Nanobody mutants against the nicking enzyme V.NaeI

The surface this nanobody covers is a helical stretch rich in arginine, lysine and aromatic side chains, together with a neighboring strand and loop. It belongs to the type II nicking enzyme V.NaeI (vsr) of Lentzea aerocolonigenes. All structures and binding effects here are computed, not measured.

Target sequence: MSDKSSRAAARARAHASGTYPAPLNAGRSRNMQANRRSGTKPEAALRSALFKLGYRYRKDFLLRLGDGVKVKPDIVFTARKVAVFIDGCFWHVCPDHGRQPTTNEWYWSPKLRRNVERDRTVNQSLTNAGWRVLRVWEHEELQDAVAAVVDTLHHLEHGFDTSAED

Starting nanobody: DVQLVESGGGLVQAGGSLRLSCAASGFTFSEYFMYWGRQAPGKGREWVSDISESGGQTYYASSVKGRFTISRDNAKNTLYLQMNNLKPEDTALYYCVKDKLNDSSGEIDVWGQGTQVTVSS

In silico complex, binder last:
Amino acid sequence: MSDKSSRAAARARAHASGTYPAPLNAGRSRNMQANRRSGTKPEAALRSALFKLGYRYRKDFLLRLGDGVKVKPDIVFTARKVAVFIDGCFWHVCPDHGRQPTTNEWYWSPKLRRNVERDRTVNQSLTNAGWRVLRVWEHEELQDAVAAVVDTLHHLEHGFDTSAED
Amino acid sequence: DVQLVESGGGLVQAGGSLRLSCAASGFTFSEYFMYWGRQAPGKGREWVSDISESGGQTYYASSVKGRFTISRDNAKNTLYLQMNNLKPEDTALYYCVKDKLNDSSGEIDVWGQGTQVTVSS
């Protein structure tokens, strides 16, 4: 494999051209659920892919927000204030795979409802504190999740705020 | 060491009131949803009510809505359940429960020892 400087240059060229960087190991895309089945947690797969592309971030970094909300995103870019969450389809009730439990509903139904409500609170608190929040489902293709993170960081590297006008 | 200590249970006649308390320690109380569960003799466990971290969102099982009020005091690390218009079917062991954050691997809900509520007819 090329050294770190070669991969960083490839990422910079792809970023500047608006083309997503190619995976370092060319081949079929792997979704993050497939990595879970192989014993690799989805967040570890995304972290590894970003690290190999030359990105540096914090994991397990506790964010203390001014309204009393505290959260540990799966990936944190502290300087750019980007928080990335990888949402499990069951725990966060995704549109495609979420379903109401039929066993131990007394426990699971209120649990899943609380998770959804906390997601909303966390997103609002992070946004109010100036953070960019990116949520990706665990069922998404790893390459697509990487591209979403890179796009988010690309806009910040160029100094443009896509939510603001001139 | 998470500890949850319930109190305020007892024997009360139907139509009466009780206020349960749960003293929490060993974790940052204000960061977690808290809930009350109960288990009647010979029956499975039942979710009763929960409350968000700040206390701004509260939820109730249909069997207790309108009669029970959940609240919290984050300065005192204490969870409360005000129970009014008690019925014999409210007789149960009542548990204070610390919810875990979603996506926390290895964490499970932490249950207190419970406080007995007995409602006589």

Residues are numbered sequentially along each chain, without an antibody numbering scheme. Mutations are always in the binder, and each mutant is built on and compared with the template, the best design so far.

1. Problem: Binder F33 in CDR1 rests against target R114 and R118, while D99 in CDR3 forms salt bridges with target K111 and R114. What's the binding verdict on F33→E/D99→Q? Solution: Unfavorable: weaker predicted binding. No reliable pose emerges. Losing an aromatic face and two salt bridges may outweigh the new acid, but the two effects cannot be separated.

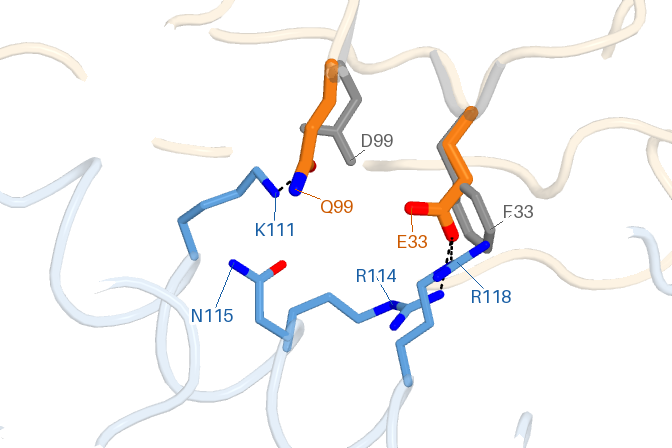
F33→E/D99→Q near target K111, R114, N115 and R118, with the old binder overlaid on the new pose, old side chains gray, new ones orange and target residues blue. In every panel, a dashed line is a polar contact in that particular model; only those that persist from model to model count as bonds in the text.

2. Problem: Binder Y59 in CDR2 touches target R113 and E117. D109 in CDR3 hydrogen-bonds to target Y107 and pairs with K111. May I ask whether Y59→A/D109→Y is bad news for binding? Solution: Yes, the prediction is bad news. The binder's placement becomes uncertain, plausibly because both a packing ring and a complementary charge are gone.

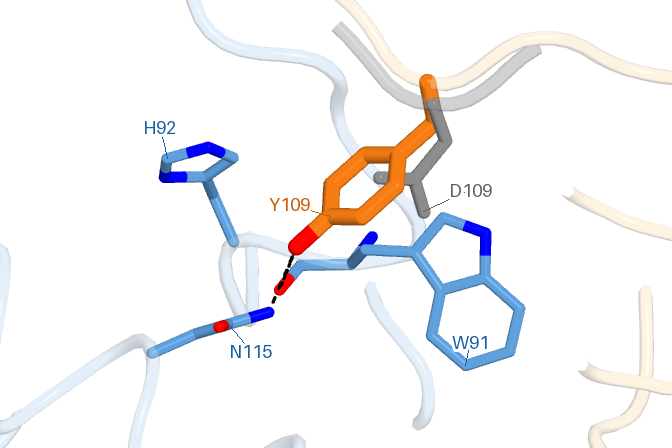
D109→Y with target W91, H92 and N115, the old binder overlaid on the new pose.

3. Problem: Binder F33 lies against target R114 and R118, and N102 in CDR3 touches target N115 and hydrogen-bonds to D119. Does F33→Y/N102→H damage binding? Solution: It doesn't; predicted binding improves, and this mutant becomes the template. Y33 keeps both arginine contacts and adds a hydrogen bond to target E117. H102 loses the D119 bond but lies against target W91 and N115. Either mutation could supply the gain.

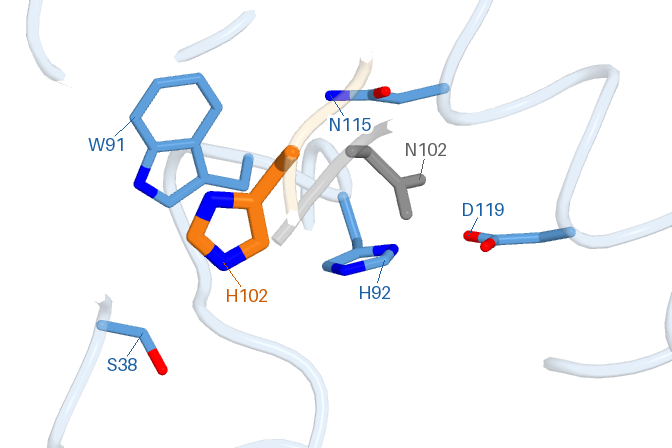
N102→H with target S38, W91, H92, N115 and D119.

4. Problem: Binder Y33 contacts target R114, E117 and R118, whereas D103 in CDR3 has no steady partner. Does Y33→F/D103→S push affinity up or down? Solution: Far down, by prediction, with no dependable pose. Phenylalanine lacks the hydroxyl that bonds to E117, a possible cause, though D103→S may also matter.

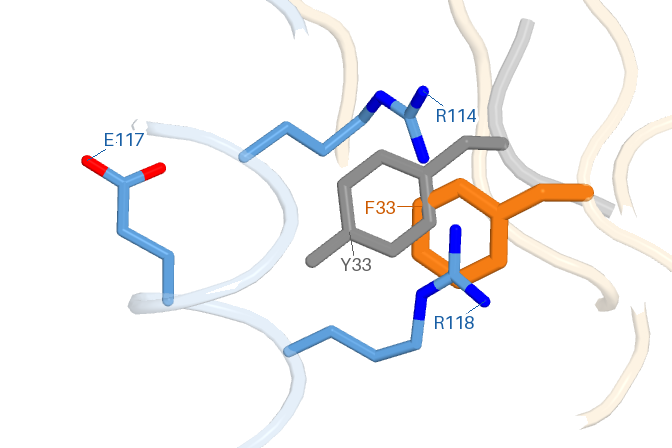
Y33→F with target R114, E117 and R118.

5. Problem: Binder Y33 bonds to target E117, and binder D109 engages target Y107 and K111. Might you tell me if Y33→F/D109→E makes a weaker binder? Solution: Yes, a far weaker one is predicted, and its placement is unresolved. A second loss involving Y33→F points toward the hydroxyl without isolating it, since the longer glutamate may also fit poorly at 109.

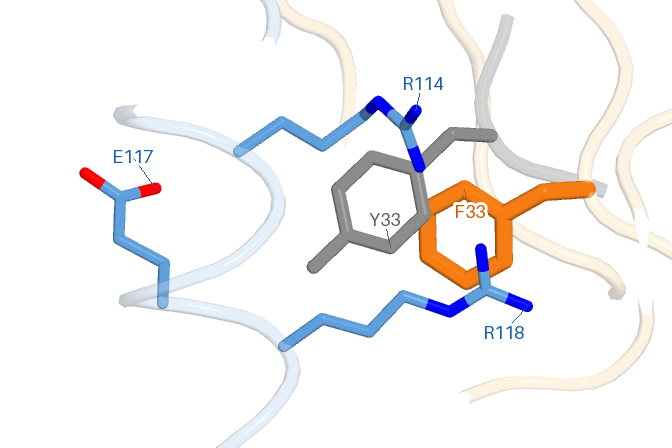
Y33→F beside target R114, E117 and R118.

6. Problem: Binder H102 sits against target W91 and N115. Is the H102→S mutant a stronger binder? Solution: No, it is expected to bind about as well, and the template keeps H102. Serine only grazes target N115 and R118. New contacts elsewhere may compensate: binder Q57 bonds to target E117, and binder D99 touches target K111 and pairs with R118.

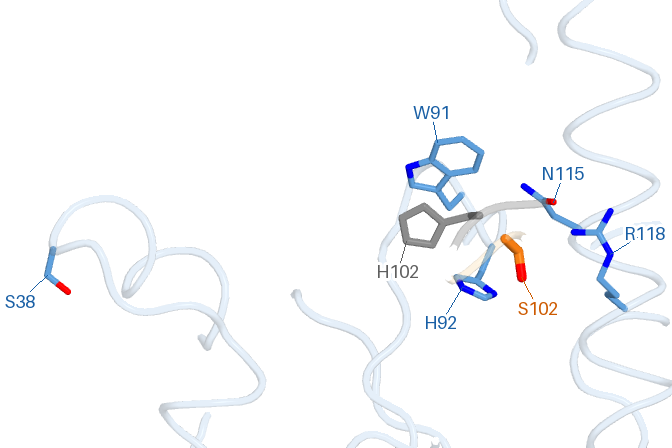
H102→S with target S38, W91, H92, N115 and R118.

7. Problem: Binder E53 in CDR2 forms a salt bridge with target R118, which L101 in CDR3 also touches. What's the binding verdict on E53→R/L101→T? Solution: Unfavorable: much weaker predicted binding, without a trustworthy pose. Arginine may repel R118, and threonine offers less nonpolar surface than leucine, so either could be responsible.

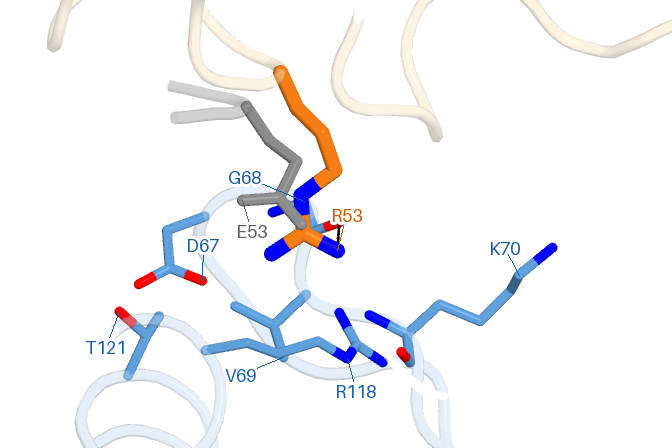
E53→R with target D67, G68, V69, K70, R118 and T121.

8. Problem: Binder E53 and L101 both still meet target R118. May I ask whether E53→Y/L101→Y is bad news for binding? Solution: No, the prediction is good news, and both tyrosines join the template. Y53 trades the salt bridge for packing against target G68, V69 and R118. Y101 lies along target N115, R118, D119 and V122, hydrogen-bonding to D119 and R135. Binder Y32 also gains a bond to target K70, and binder D99 a salt bridge to R118. Broad rings with polar tips seem to suit this mixed surface, though neither earns the credit alone.

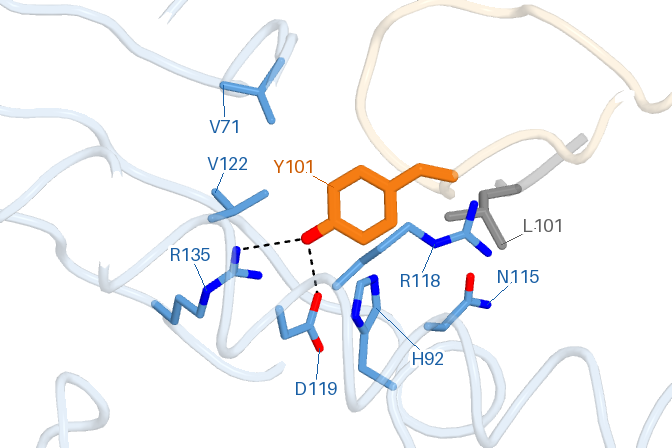
L101→Y with target V71, H92, N115, R118, D119, V122 and R135.

9. Problem: Binder Y59 touches target R113 and bonds to E117, while binder Y101 lines the helix and bonds to target D119 and R135. Does Y59→L/Y101→L damage binding? Solution: It does; modelled binding suffers badly, and no pose is convincing. Leucine cannot make those side-chain hydrogen bonds, which probably matters at one or both sites.

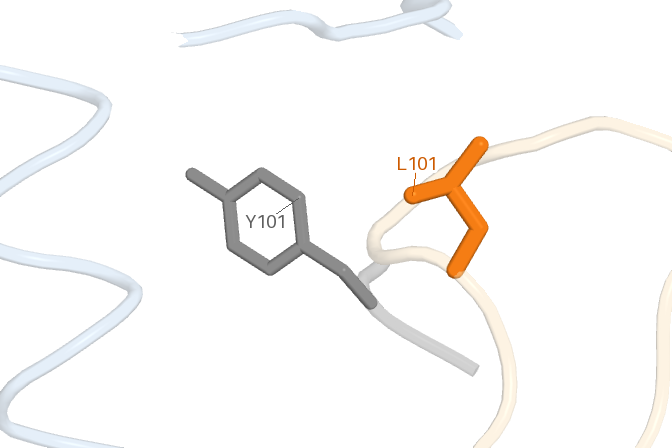
Y101→L, the old binder overlaid on the new pose.

10. Problem: Binder H102 now rests on target W91 and makes a backbone hydrogen bond to H92. Does H102→A push affinity up or down? Solution: Sharply down, in the prediction, leaving the placement uncertain. Serine is tolerated in an earlier template, so the ring is not always essential. A polar side chain may be needed, or the ring may matter more beside binder Y101; the contacts do not settle this.

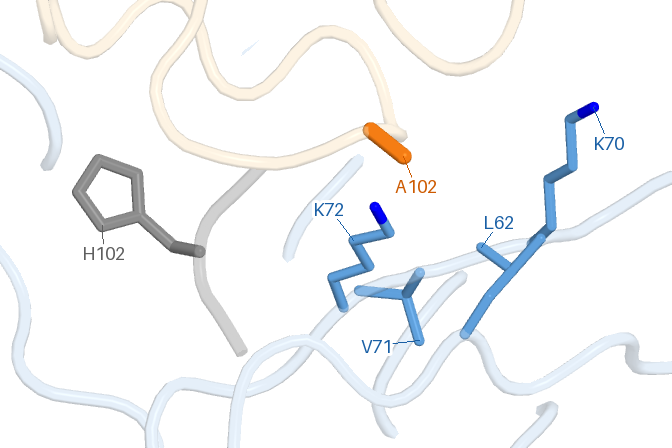
H102→A with target L62, K70, V71 and K72, the old binder overlaid on the new pose.

11. Problem: Binder D109 touches and hydrogen-bonds to target Y107 and pairs with K111. Could you tell me if D109→S makes a weaker binder? Solution: Yes, a much weaker one is expected, with no reliable pose. Serine cannot form the salt bridge. Together with the tyrosine and glutamate mutants, which carry second mutations, this suggests that a short acid fits best.

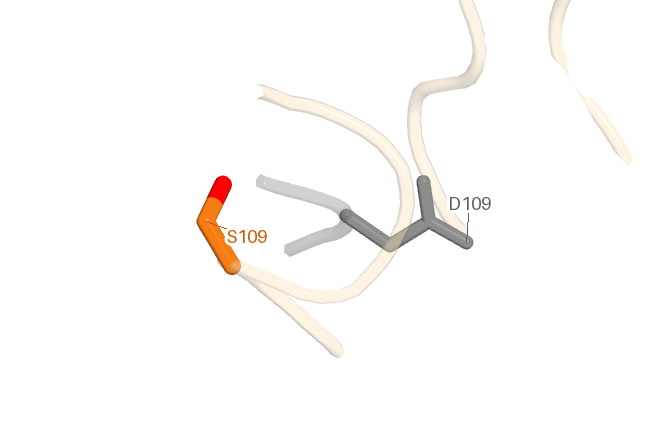
D109→S, the old binder overlaid on the new pose.

12. Problem: Binder K100 in CDR3 makes a backbone hydrogen bond to target K111. Is the K100→T mutant a stronger binder? Solution: Yes, it is predicted to be far stronger, and it becomes the template. Threonine keeps the backbone bond and adds another hydrogen bond to K111. Binder Y101 and D103 gain contact with target H92 and V71 respectively, while binder Y59 loses its packing against target E117. The extra bond and the removal of a positive charge beside K111 probably both help.

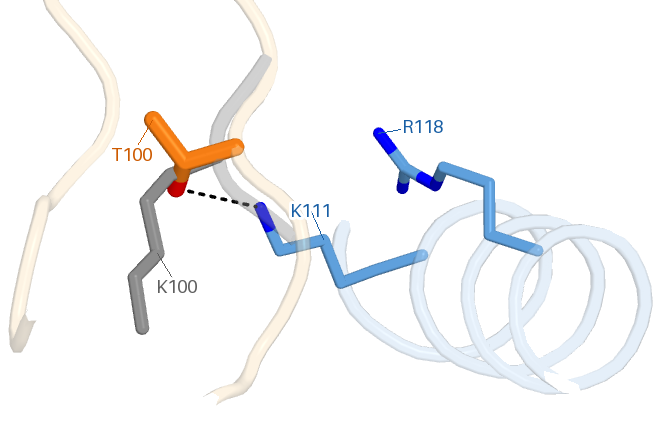
K100→T with target K111 and R118.

13. Problem: Binder Y33 contacts target R114, E117 and R118, and E107 in CDR3 pairs with target K70. What's the binding verdict on Y33→Q/E107→Q? Solution: Unfavorable: far weaker computed binding. The pose shifts, with Q33 retaining only R118 and Q107 touching and bonding to target W91. Binder S30 and Y53 gain hydrogen bonds, but binder E31 loses target R64, G68 and K70. The missing ring, the missing charge or both may be the cause.

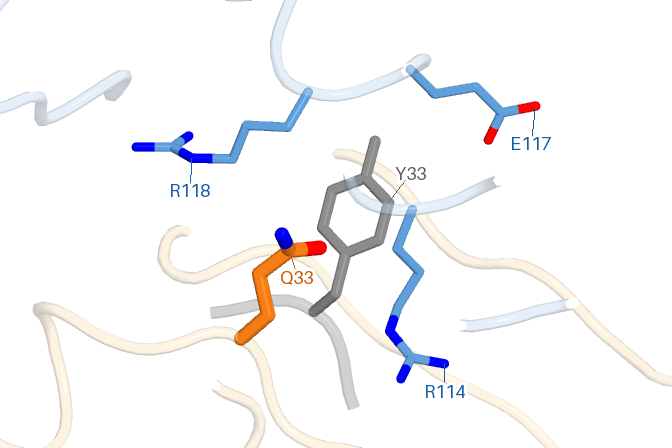
Y33→Q with target R114, E117 and R118.

14. Problem: Binder E31 in CDR1 forms a salt bridge with target R64 and lies against G68 and K70. May I ask whether E31→K is bad news for binding? Solution: Yes, the prediction is very bad news. K31 bonds only to the backbone of target D67. Despite a few gains elsewhere, binder Y32 loses target K70 and binder Y53 loses target G68. Repulsion from R64 and K70 is a likely reason.

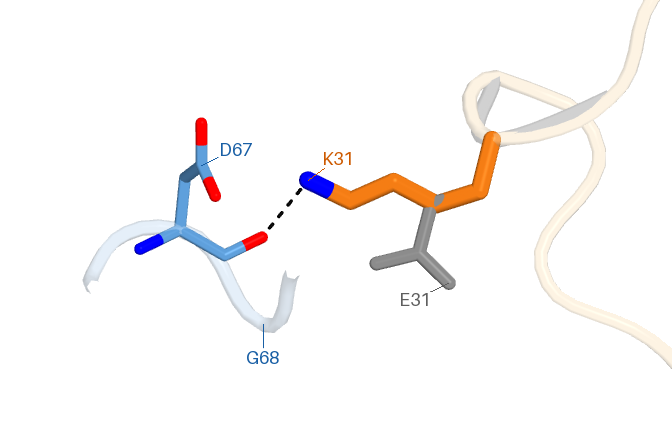
E31→K with target D67 and G68, the old binder overlaid on the new pose.

The best design of the series is mutant 12, which carries F33→Y/E53→Y/K100→T/L101→Y/N102→H. It has a confidently modelled interface and is predicted to bind far better than the start.

Final sequence: DVQLVESGGGLVQAGGSLRLSCAASGFTFSEYYMYWGRQAPGKGREWVSDISYSGGQTYYASSVKGRFTISRDNAKNTLYLQMNNLKPEDTALYYCVKDTYHDSSGEIDVWGQGTQVTVSS

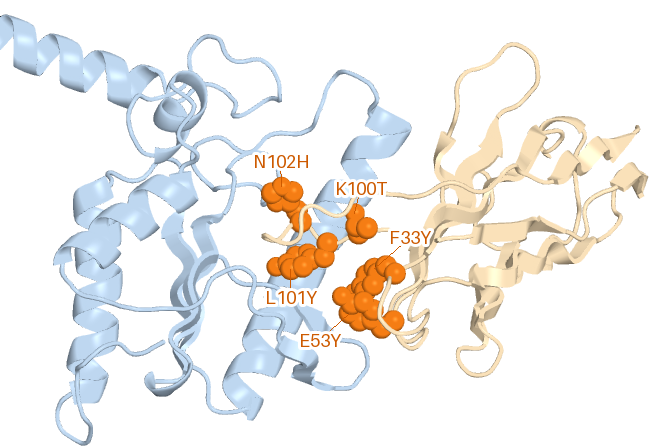
The whole final complex, with the target pale blue, the binder pale orange and side chains that differ from the start as orange spheres.

What does this target want from a binder? The predictions favor acids facing its basic residues. Single mutations support binder E31 by target R64 and binder D109 by target K111. Binder D99, which bridges target K111, R114 and R118, is tested only alongside another mutation.

They also favor tyrosines at binder positions 33, 53, 59 and 101, where rings lie against target arginines and, except at 53, hydrogen-bond to target acids. This evidence comes from paired mutations. In CDR3, small, neutral threonine is preferred to lysine at 100, and histidine suits 102 beside target W91. Binder Y35, R45, W47, D50 and W111 contact the target helix too, but remain untested.

The predictions argue against lysine at binder positions 31 or 100, alanine at 102 and serine at 109. Less directly, they argue against arginine at 53 and against stripping the interface tyrosines of their rings or hydroxyls.